Researcher: The target is a cell wall hydrolase from Pseudomonas, possibly a single domain of it, and the binder is a nanobody. Numbering runs sequentially along each chain.

Target: MFDCLFSGQHSLHGLSPFIPTLNPHDSIDELERLSMIIQNALMCLALNIYHEGRGEPLDGQIAIAMVTMNRASWDTASICEVVYEKKQFSWTHRLKDFTPQEPAAWAIAKRVAHRVIEGEHDDITDGATHFHTHAVRPVWRHSLKKVKTIGGHVFYVQR

Starting nanobody: QVQLQESGGGLVQAGGSLRLSCAGSGRTSLIKKMAWFRQAPGKEREFVSSIRVESDKTVYRDSVKGRFTIARDNAANAVYLQMNSLKPEDTAVYYCAALLEGLGIYYWGQGTQVTVSS

Structure prediction before any mutation:
Amino acid sequence: MFDCLFSGQHSLHGLSPFIPTLNPHDSIDELERLSMIIQNALMCLALNIYHEGRGEPLDGQIAIAMVTMNRASWDTASICEVVYEKKQFSWTHRLKDFTPQEPAAWAIAKRVAHRVIEGEHDDITDGATHFHTHAVRPVWRHSLKKVKTIGGHVFYVQR
Amino acid sequence: QVQLQESGGGLVQAGGSLRLSCAGSGRTSLIKKMAWFRQAPGKEREFVSSIRVESDKTVYRDSVKGRFTIARDNAANAVYLQMNSLKPEDTAVYYCAALLEGLGIYYWGQGTQVTVSS
């Protein structure tokens, strides 16, 4: 049985809505907790890239990561919550086992997630928060602005 | 730890200008990128502009290109956002943010209100 990064990890401040600044006297235990949150965020982001974007060109996988970051308001602590939110990404409800089965694609997804969280990529989607594949025509696209097509995905930003 | 403090917000008529400042303190030598974000009422916080510390490479949201300019003071741990040709849709709380090397953690200021009236 594989443990999901999301499993058992949502205890940052009991879901307090936000912390506008860090306390300058944070303890070593607080820094260790922040490090765990970052590692969990990396895994959740990588899983989303893998399941939504494996087989897409590198820019397409970066764009999927950027949509995830934009929905999380670039708050690293919110990334796992965003990925697993009901009806956001269907793979989280369609699959019983999230374990990546393609090692090469999984390695790429992890590298993209790491580089995005480290700030190595600029947002090539201009703040996109939505995407769909060419195979579907979601109703919500009429209220959003199309900004880019990359690989098999079309990306949209809020007006 | 890094602390950020914004200033320079206020009320301005459409077509006017404002200059935001953000001063950093604490362990600022770890900062690799500084950025401005904004959040309008009822909307998600969104990226506005960023500047990389080492290269001074700048990035802008398309809707502000040509109107906003981000700049950094090399001697101070400060970043500025010059906002020209302001529009009512630019009304938001503007947040300064800093990304630290090695941790992937963004540090956020408390925000400064910008209000653009018709």
């Amino acid at each position: 049985m594989f443990d999901c990064l999301f499993s058992g990890q949502h205890s940052l401040h009991g879901l307090s809505p936000f912390i506008p600044t860090l306390n300058p006297h944070d303890s070593i235990d607080e820094l260790e907790r922040l490090s765990m949150i970052i590692q969990n965020a990396l895994m959740c982001l990588a899983l989303n890239i893998y399941h939504e974007g494996r087989g897409e060109p590198l820019d397409g996988q970066i764009a999927i990561a950027m949509v995830t970051m934009n929905r999380a308001s670039w708050d690293t602590a919110s990334i796992c919550e965003v990925v697993y939110e009901k009806k956001q990404f269907s793979w989280t409800h369609r699959l019983k086992d999230f374990t990546p089965q393609e090692p090469a694609a999984w390695a790429i997804a992890k590298r993209v997630a790491h580089r995005v969280i480290e700030g190595e990529h600029d947002d090539i989607t201009d703040g996109a928060t939505h995407f769909h594949t060419h195979a579907v025509r979601p109703v919500w696209r009429h209220s959003l602005k199309k900004v880019k097509t990359i690989g098999g995905h079309v990306f949209y930003v809020q007006r | 730890q890094v602390q950020l403090q914004e200033s320079g917000g206020g009320l301005v008529q459409a077509g006017g200008s404002l200059r935001l400042s953000c001063a950093g303190s604490g362990r600022t030598s770890l900062i690799k990128k500084m950025a401005w974000f904004r959040q309008a009422p009822g909307k998600e916080r969104e990226f506005v502009s960023s500047i990389r510390v080492e290269s001074d490479k700048t990035v802008y949201r398309d809707s502000v290109k040509g109107r906003f300019t981000i700049a950094r003071d090399n001697a101070a741990n400060a970043v500025y956002l010059q906002m020209n040709s302001l529009k009512p849709e630019d009304t938001a709380v503007y947040y300064c943010a800093a990304l630290l090397e090695g941790l992937g953690i963004y540090y956020w200021g408390q925000g400064t209100q910008v209000t653009v009236s018709s």

Where do they meet?

Modeller: The site includes the target's helix residues L34 and I38, the stretch around W74 and T76, and an acidic run containing E118, E120 and D122. All structures and binding outcomes here are computed predictions, not measurements. Each mutant is compared with its parent, the best design so far.

Researcher: Consider G102E+I105V+Y107I in CDR3. G102 grazes target E118, I105 rests against target I38, and Y107 has no regular partner. Does predicted binding rise, fall or hold?

Modeller: It falls sharply, and no reliable pose emerges. A glutamate near target E118 could be repelled, but these edits cannot be judged separately.

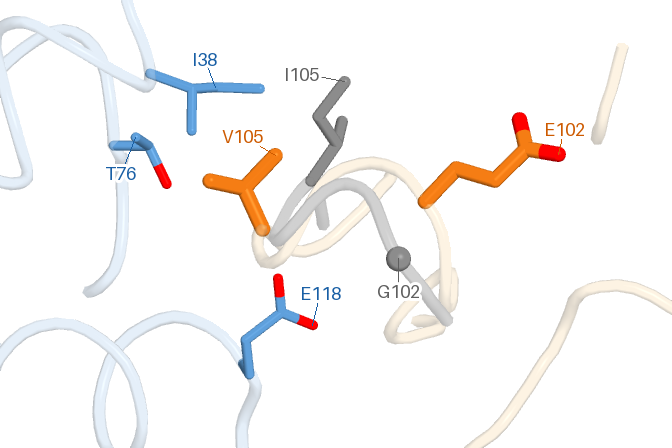
I105V and G102E on the parent's pose, with old side chains gray, new ones orange, and target I38, T76 and E118 blue. Throughout, dashed lines are the polar contacts of just the one model drawn; the text follows the consensus of the predictions, so the two can differ.

Researcher: In CDR3, L103 brushes target I38 and E118, while G104's backbone hydrogen-bonds to target T76. Would you expect L103F+G104N+Y107Q to loosen the hold?

Modeller: Yes, the predicted hold loosens greatly, leaving the binder's placement uncertain. Larger side chains at 103 and 104 may crowd the loop.

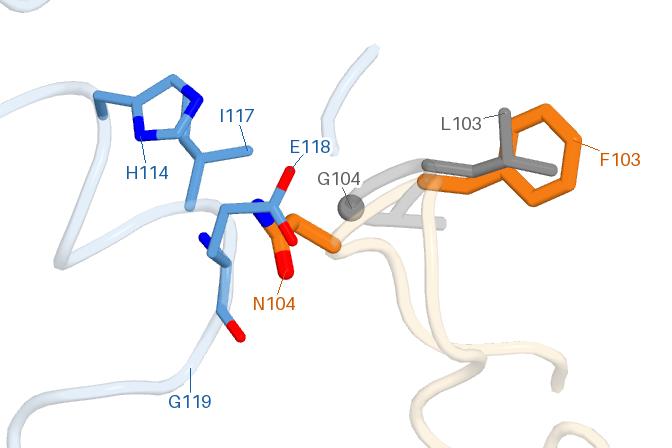
G104N and L103F on the parent's pose, beside target H114, I117, E118 and G119.

Researcher: K32 in CDR1 forms salt bridges with target E118 and E120 and hydrogen-bonds to E118's backbone. Does K32L improve complementarity?

Modeller: No, modelled binding is far worse, with no dependable pose. Leucine's side chain offers neither charge nor a hydrogen-bond donor, which this acidic patch probably needs.

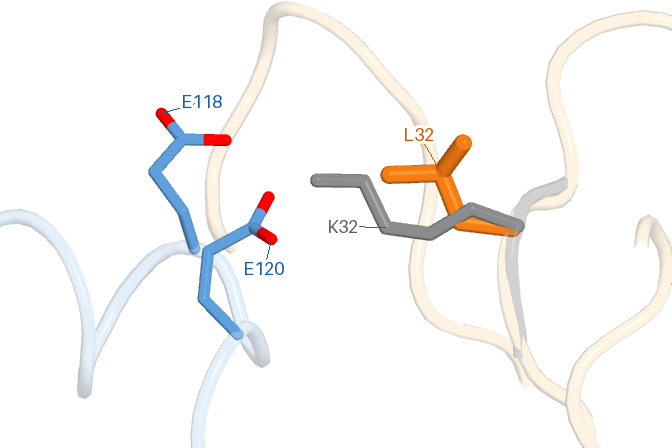
K32L on the parent's pose, with target E118 and E120.

Researcher: K57 in CDR2 makes a salt bridge with target D122. True or false: K57L changes binding very little.

Modeller: False; predicted binding deteriorates severely, and the binder has no settled position. The likely cost is replacing a charge pair with a greasy group beside a carboxylate.

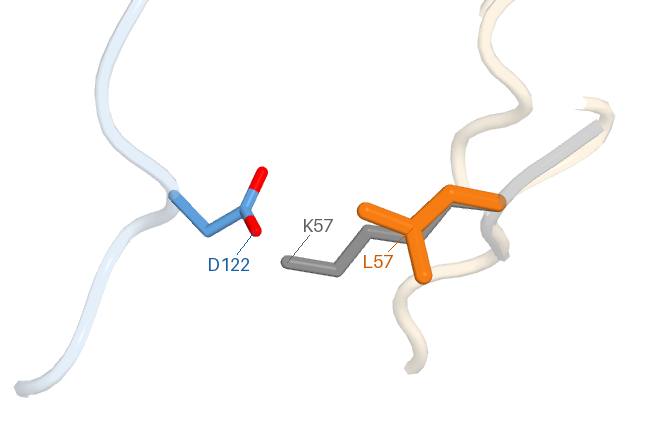
K57L on the parent's pose, with target D122.

Researcher: R52 in CDR2 pairs with target D122 and hydrogen-bonds to target G119's backbone. R52K+G104F+I105L alters it along with the residues meeting target T76 and I38. Is this a better binder than the parent?

Modeller: No, it is predicted to be much poorer, without a trustworthy pose. Lysine keeps the charge and leucine stays hydrophobic, so phenylalanine in place of glycine is a suspect, though an unproven one.

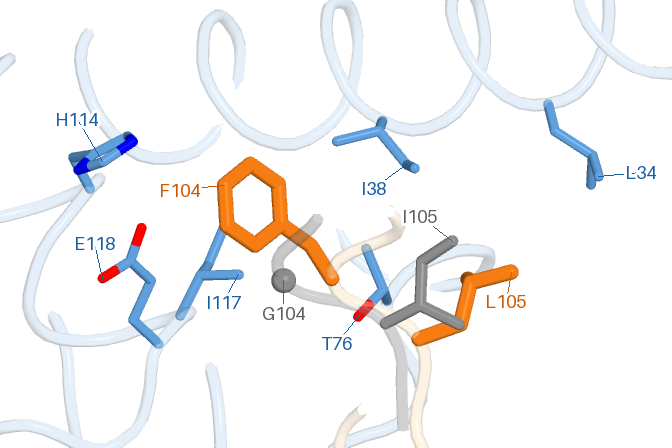
G104F and I105L among target L34, I38, T76, I117 and E118.

Researcher: Consider K33R+R52S+Y107K. K33 in CDR1 lies against target G119 and, like R52, hydrogen-bonds to its backbone. Does this raise, lower or preserve binding?

Modeller: It lowers computed binding greatly, and the new contacts are unclear. Serine cannot keep the salt bridge to target D122, and arginine may fit poorly at 33, but any of the edits could contribute.

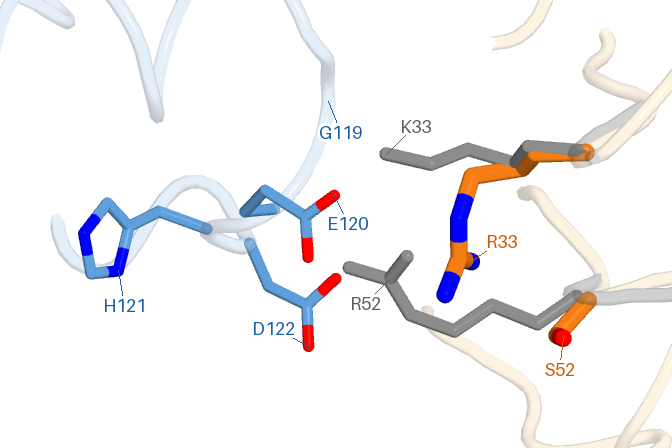
K33R and R52S on the parent's pose, with target G119, E120, H121 and D122.

Researcher: E101 in CDR3 has no lasting contact with the target. Would you expect E101T to loosen the hold?

Modeller: No, the predicted hold tightens, and this mutant becomes the parent. Threonine finds no lasting partner either, so contacts don't explain the gain. Removing negative charge near an acidic surface may help.

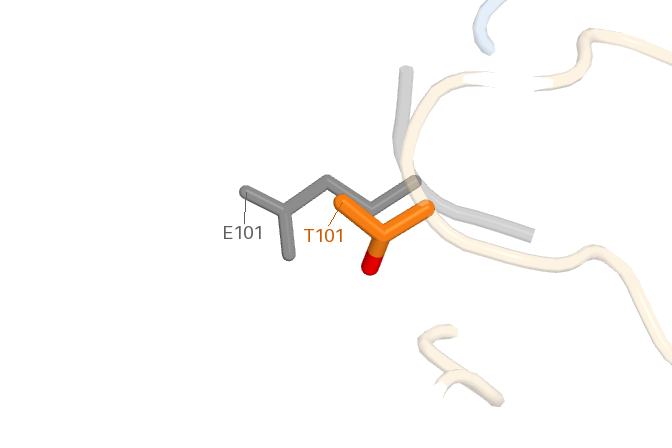
E101T, with no target residue near enough to draw.

Researcher: Does R52H, replacing the arginine that reaches target G119 and D122, improve complementarity?

Modeller: No, predicted binding worsens. Histidine keeps neither contact. Binder G102's backbone gains a hydrogen bond to target E118, while binder R45 loses one to target S73's backbone. Shorter and mostly neutral, histidine probably cannot replace the salt bridge.

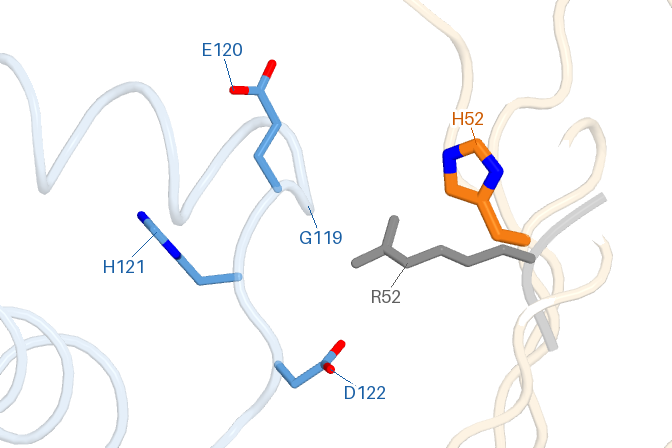
R52H beside target G119, E120, H121 and D122.

Researcher: True or false: G104E, at the glycine whose backbone bonds to target T76, changes binding very little.

Modeller: False; modelled binding deteriorates badly, with no credible pose. There may be little room for a side chain, and a carboxylate could also repel target E118. Crowding would fit the earlier asparagine and phenylalanine mutants too.

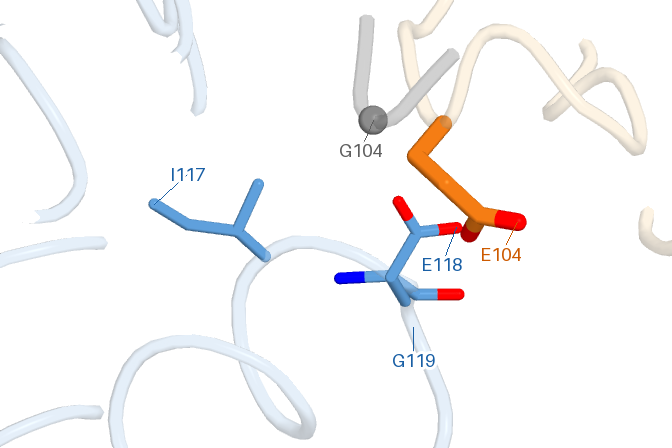
G104E on the parent's pose, near target I117, E118 and G119.

Researcher: In this parent, K33 skims target G119 and H121, V59 in CDR2 leans on target D122, and L103 brushes target I38 and E118. Is K33Y+V59N+L103Y the better binder?

Modeller: No, it is expected to be far poorer. Y33 has no regular partner, N59 still meets target D122, and Y103 hydrogen-bonds to target T21's backbone. Binder L99 settles against target E118, but binder R45 loses its bond to target S73. Losing a positive charge near the acidic run may outweigh the gains.

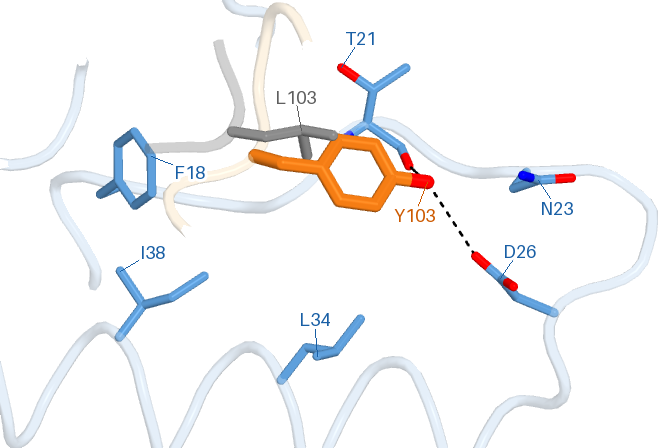
L103Y with target F18, T21, N23, D26, L34 and I38.

Researcher: Consider R52H+D56G+Y106H. R52 holds target G119 and D122, D56 in CDR2 has no stable contact, and Y106 in CDR3 grazes target W74. Does binding rise, fall or hold?

Modeller: Predicted binding rises, making this the new parent. The pose shifts: H52 and G56 have no stable partners, and H106 lightly meets target L34, I37, D75 and A77. Binder L99 now rests on target E118, and the backbones of G102 and L103 hydrogen-bond to target E118 and T76, respectively. Framework residues K43, E44 and R45 give up hydrogen bonds to target R159 or S73.

Since R52H alone hurts, D56G, Y106H or both probably compensate, perhaps by shedding negative charge or letting CDR3 sit more closely.

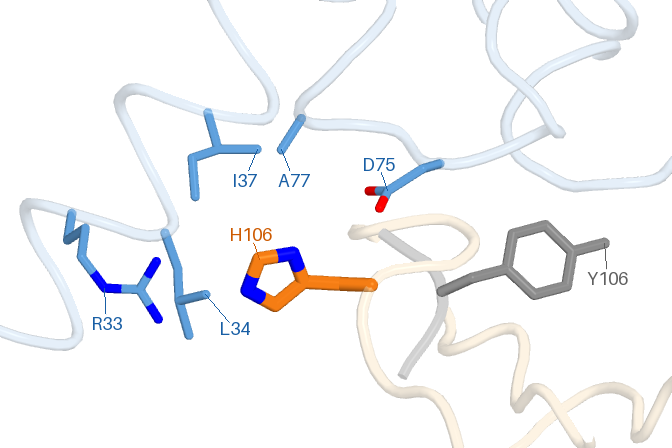
Y106H with the old binder laid onto the new pose, near target R33, L34, I37, D75 and A77.

Researcher: Now K33 bonds to target G119's backbone, G104 skims target T76 and I117, and Y107 grazes target L34. Would you expect K33R+G104T+Y107L to loosen the hold?

Modeller: Yes, the computed hold is far looser, with no clear pose. Branched threonine may crowd position 104, although the other edits could share the blame.

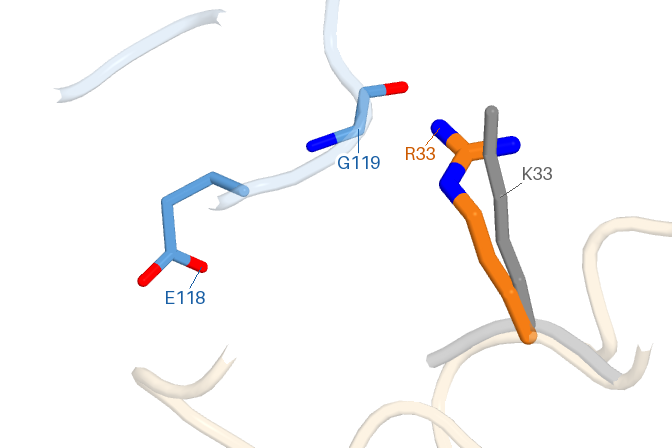
K33R on the parent's pose, with target E118 and G119.

Researcher: R27 in CDR1 makes no consistent target contact. Does R27H improve complementarity?

Modeller: No, predicted binding is about the same, so the parent stays. Histidine hydrogen-bonds to target N23 and lies against it and target H25. These peripheral contacts may only offset the lost positive charge.

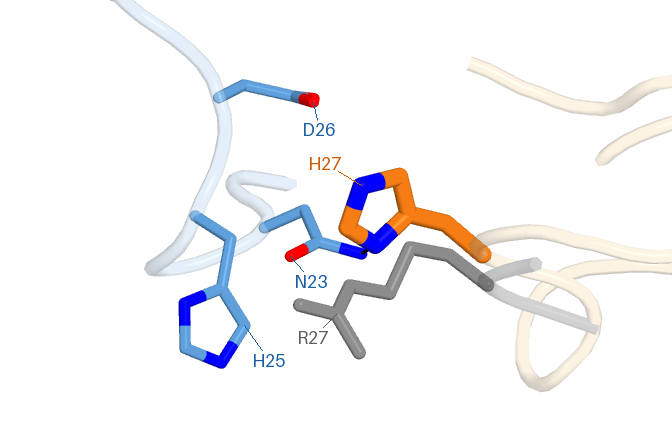
R27H with target N23, H25 and D26.

Researcher: In CDR3, L99 rests on target E118, which T101 grazes. I105 sits against target W74 and bonds through its backbone to target T76. True or false: L99D+T101R+I105L changes binding very little.

Modeller: False; predicted binding deteriorates greatly. In a different pose, D99 has no steady partner, R101 merely brushes target E30 and L34, and L105 only skims target S73, W74 and D75. Aspartate may be repelled by target E118, and leucine's different branching may unsettle the backbone pairing.

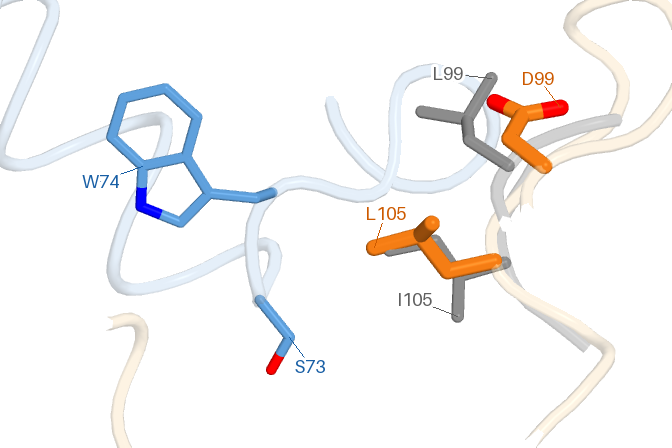
I105L and L99D with the old binder laid onto the new pose, beside target S73 and W74.

Researcher: Consider K33G+G102L+L103Q. K33 bonds to target G119, G102's backbone to target E118, and L103's backbone to target T76, while L103 also nestles against target L34. Does this raise, lower or preserve binding?

Modeller: It lowers predicted binding steeply, leaving no reliable pose. Lost lysine bonding, extra bulk at 102 and a polar group against target L34 are all plausible causes.

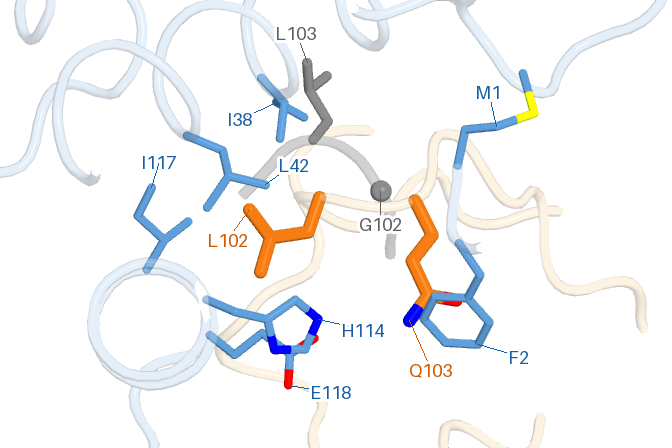
G102L and L103Q among target I38, L42, H114, I117 and E118.

Researcher: Which design is best overall?

Modeller: The one carrying R52H+D56G+E101T+Y106H. It is predicted to bind far better than the start, with a confidently modelled interface.

Final nanobody: QVQLQESGGGLVQAGGSLRLSCAGSGRTSLIKKMAWFRQAPGKEREFVSSIHVESGKTVYRDSVKGRFTIARDNAANAVYLQMNSLKPEDTAVYYCAALLTGLGIHYWGQGTQVTVSS

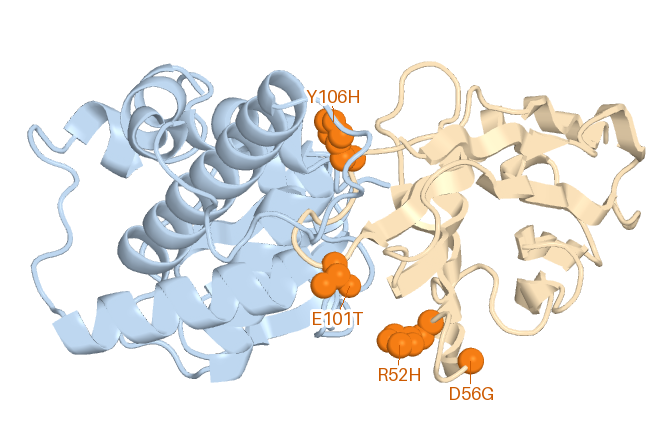
The final complex, with the target pale blue, the binder pale orange, and side chains differing from the start as orange spheres.

Researcher: What does this target want from a binder?

Modeller: The predictions favor positive side chains at binder 32 and 57, facing target E118, E120 and D122, with K33 bonding to target G119's backbone. In CDR3 they favor hydrophobic L99, L103 and I105 against target E118, L34 and W74, respectively, plus backbone hydrogen bonds to target T76 and E118. Framework F37, R45 and W108 cover the target's S73 to D75 loop.

They also favor glycine at binder 104 and, less certainly, 102. Avoid greasy replacements for K32 or K57, and acidic residues in the middle of CDR3. Arginine at binder 52 helps in the earlier pose but can be spared alongside D56G+Y106H, so judge each edit in the context of its companions.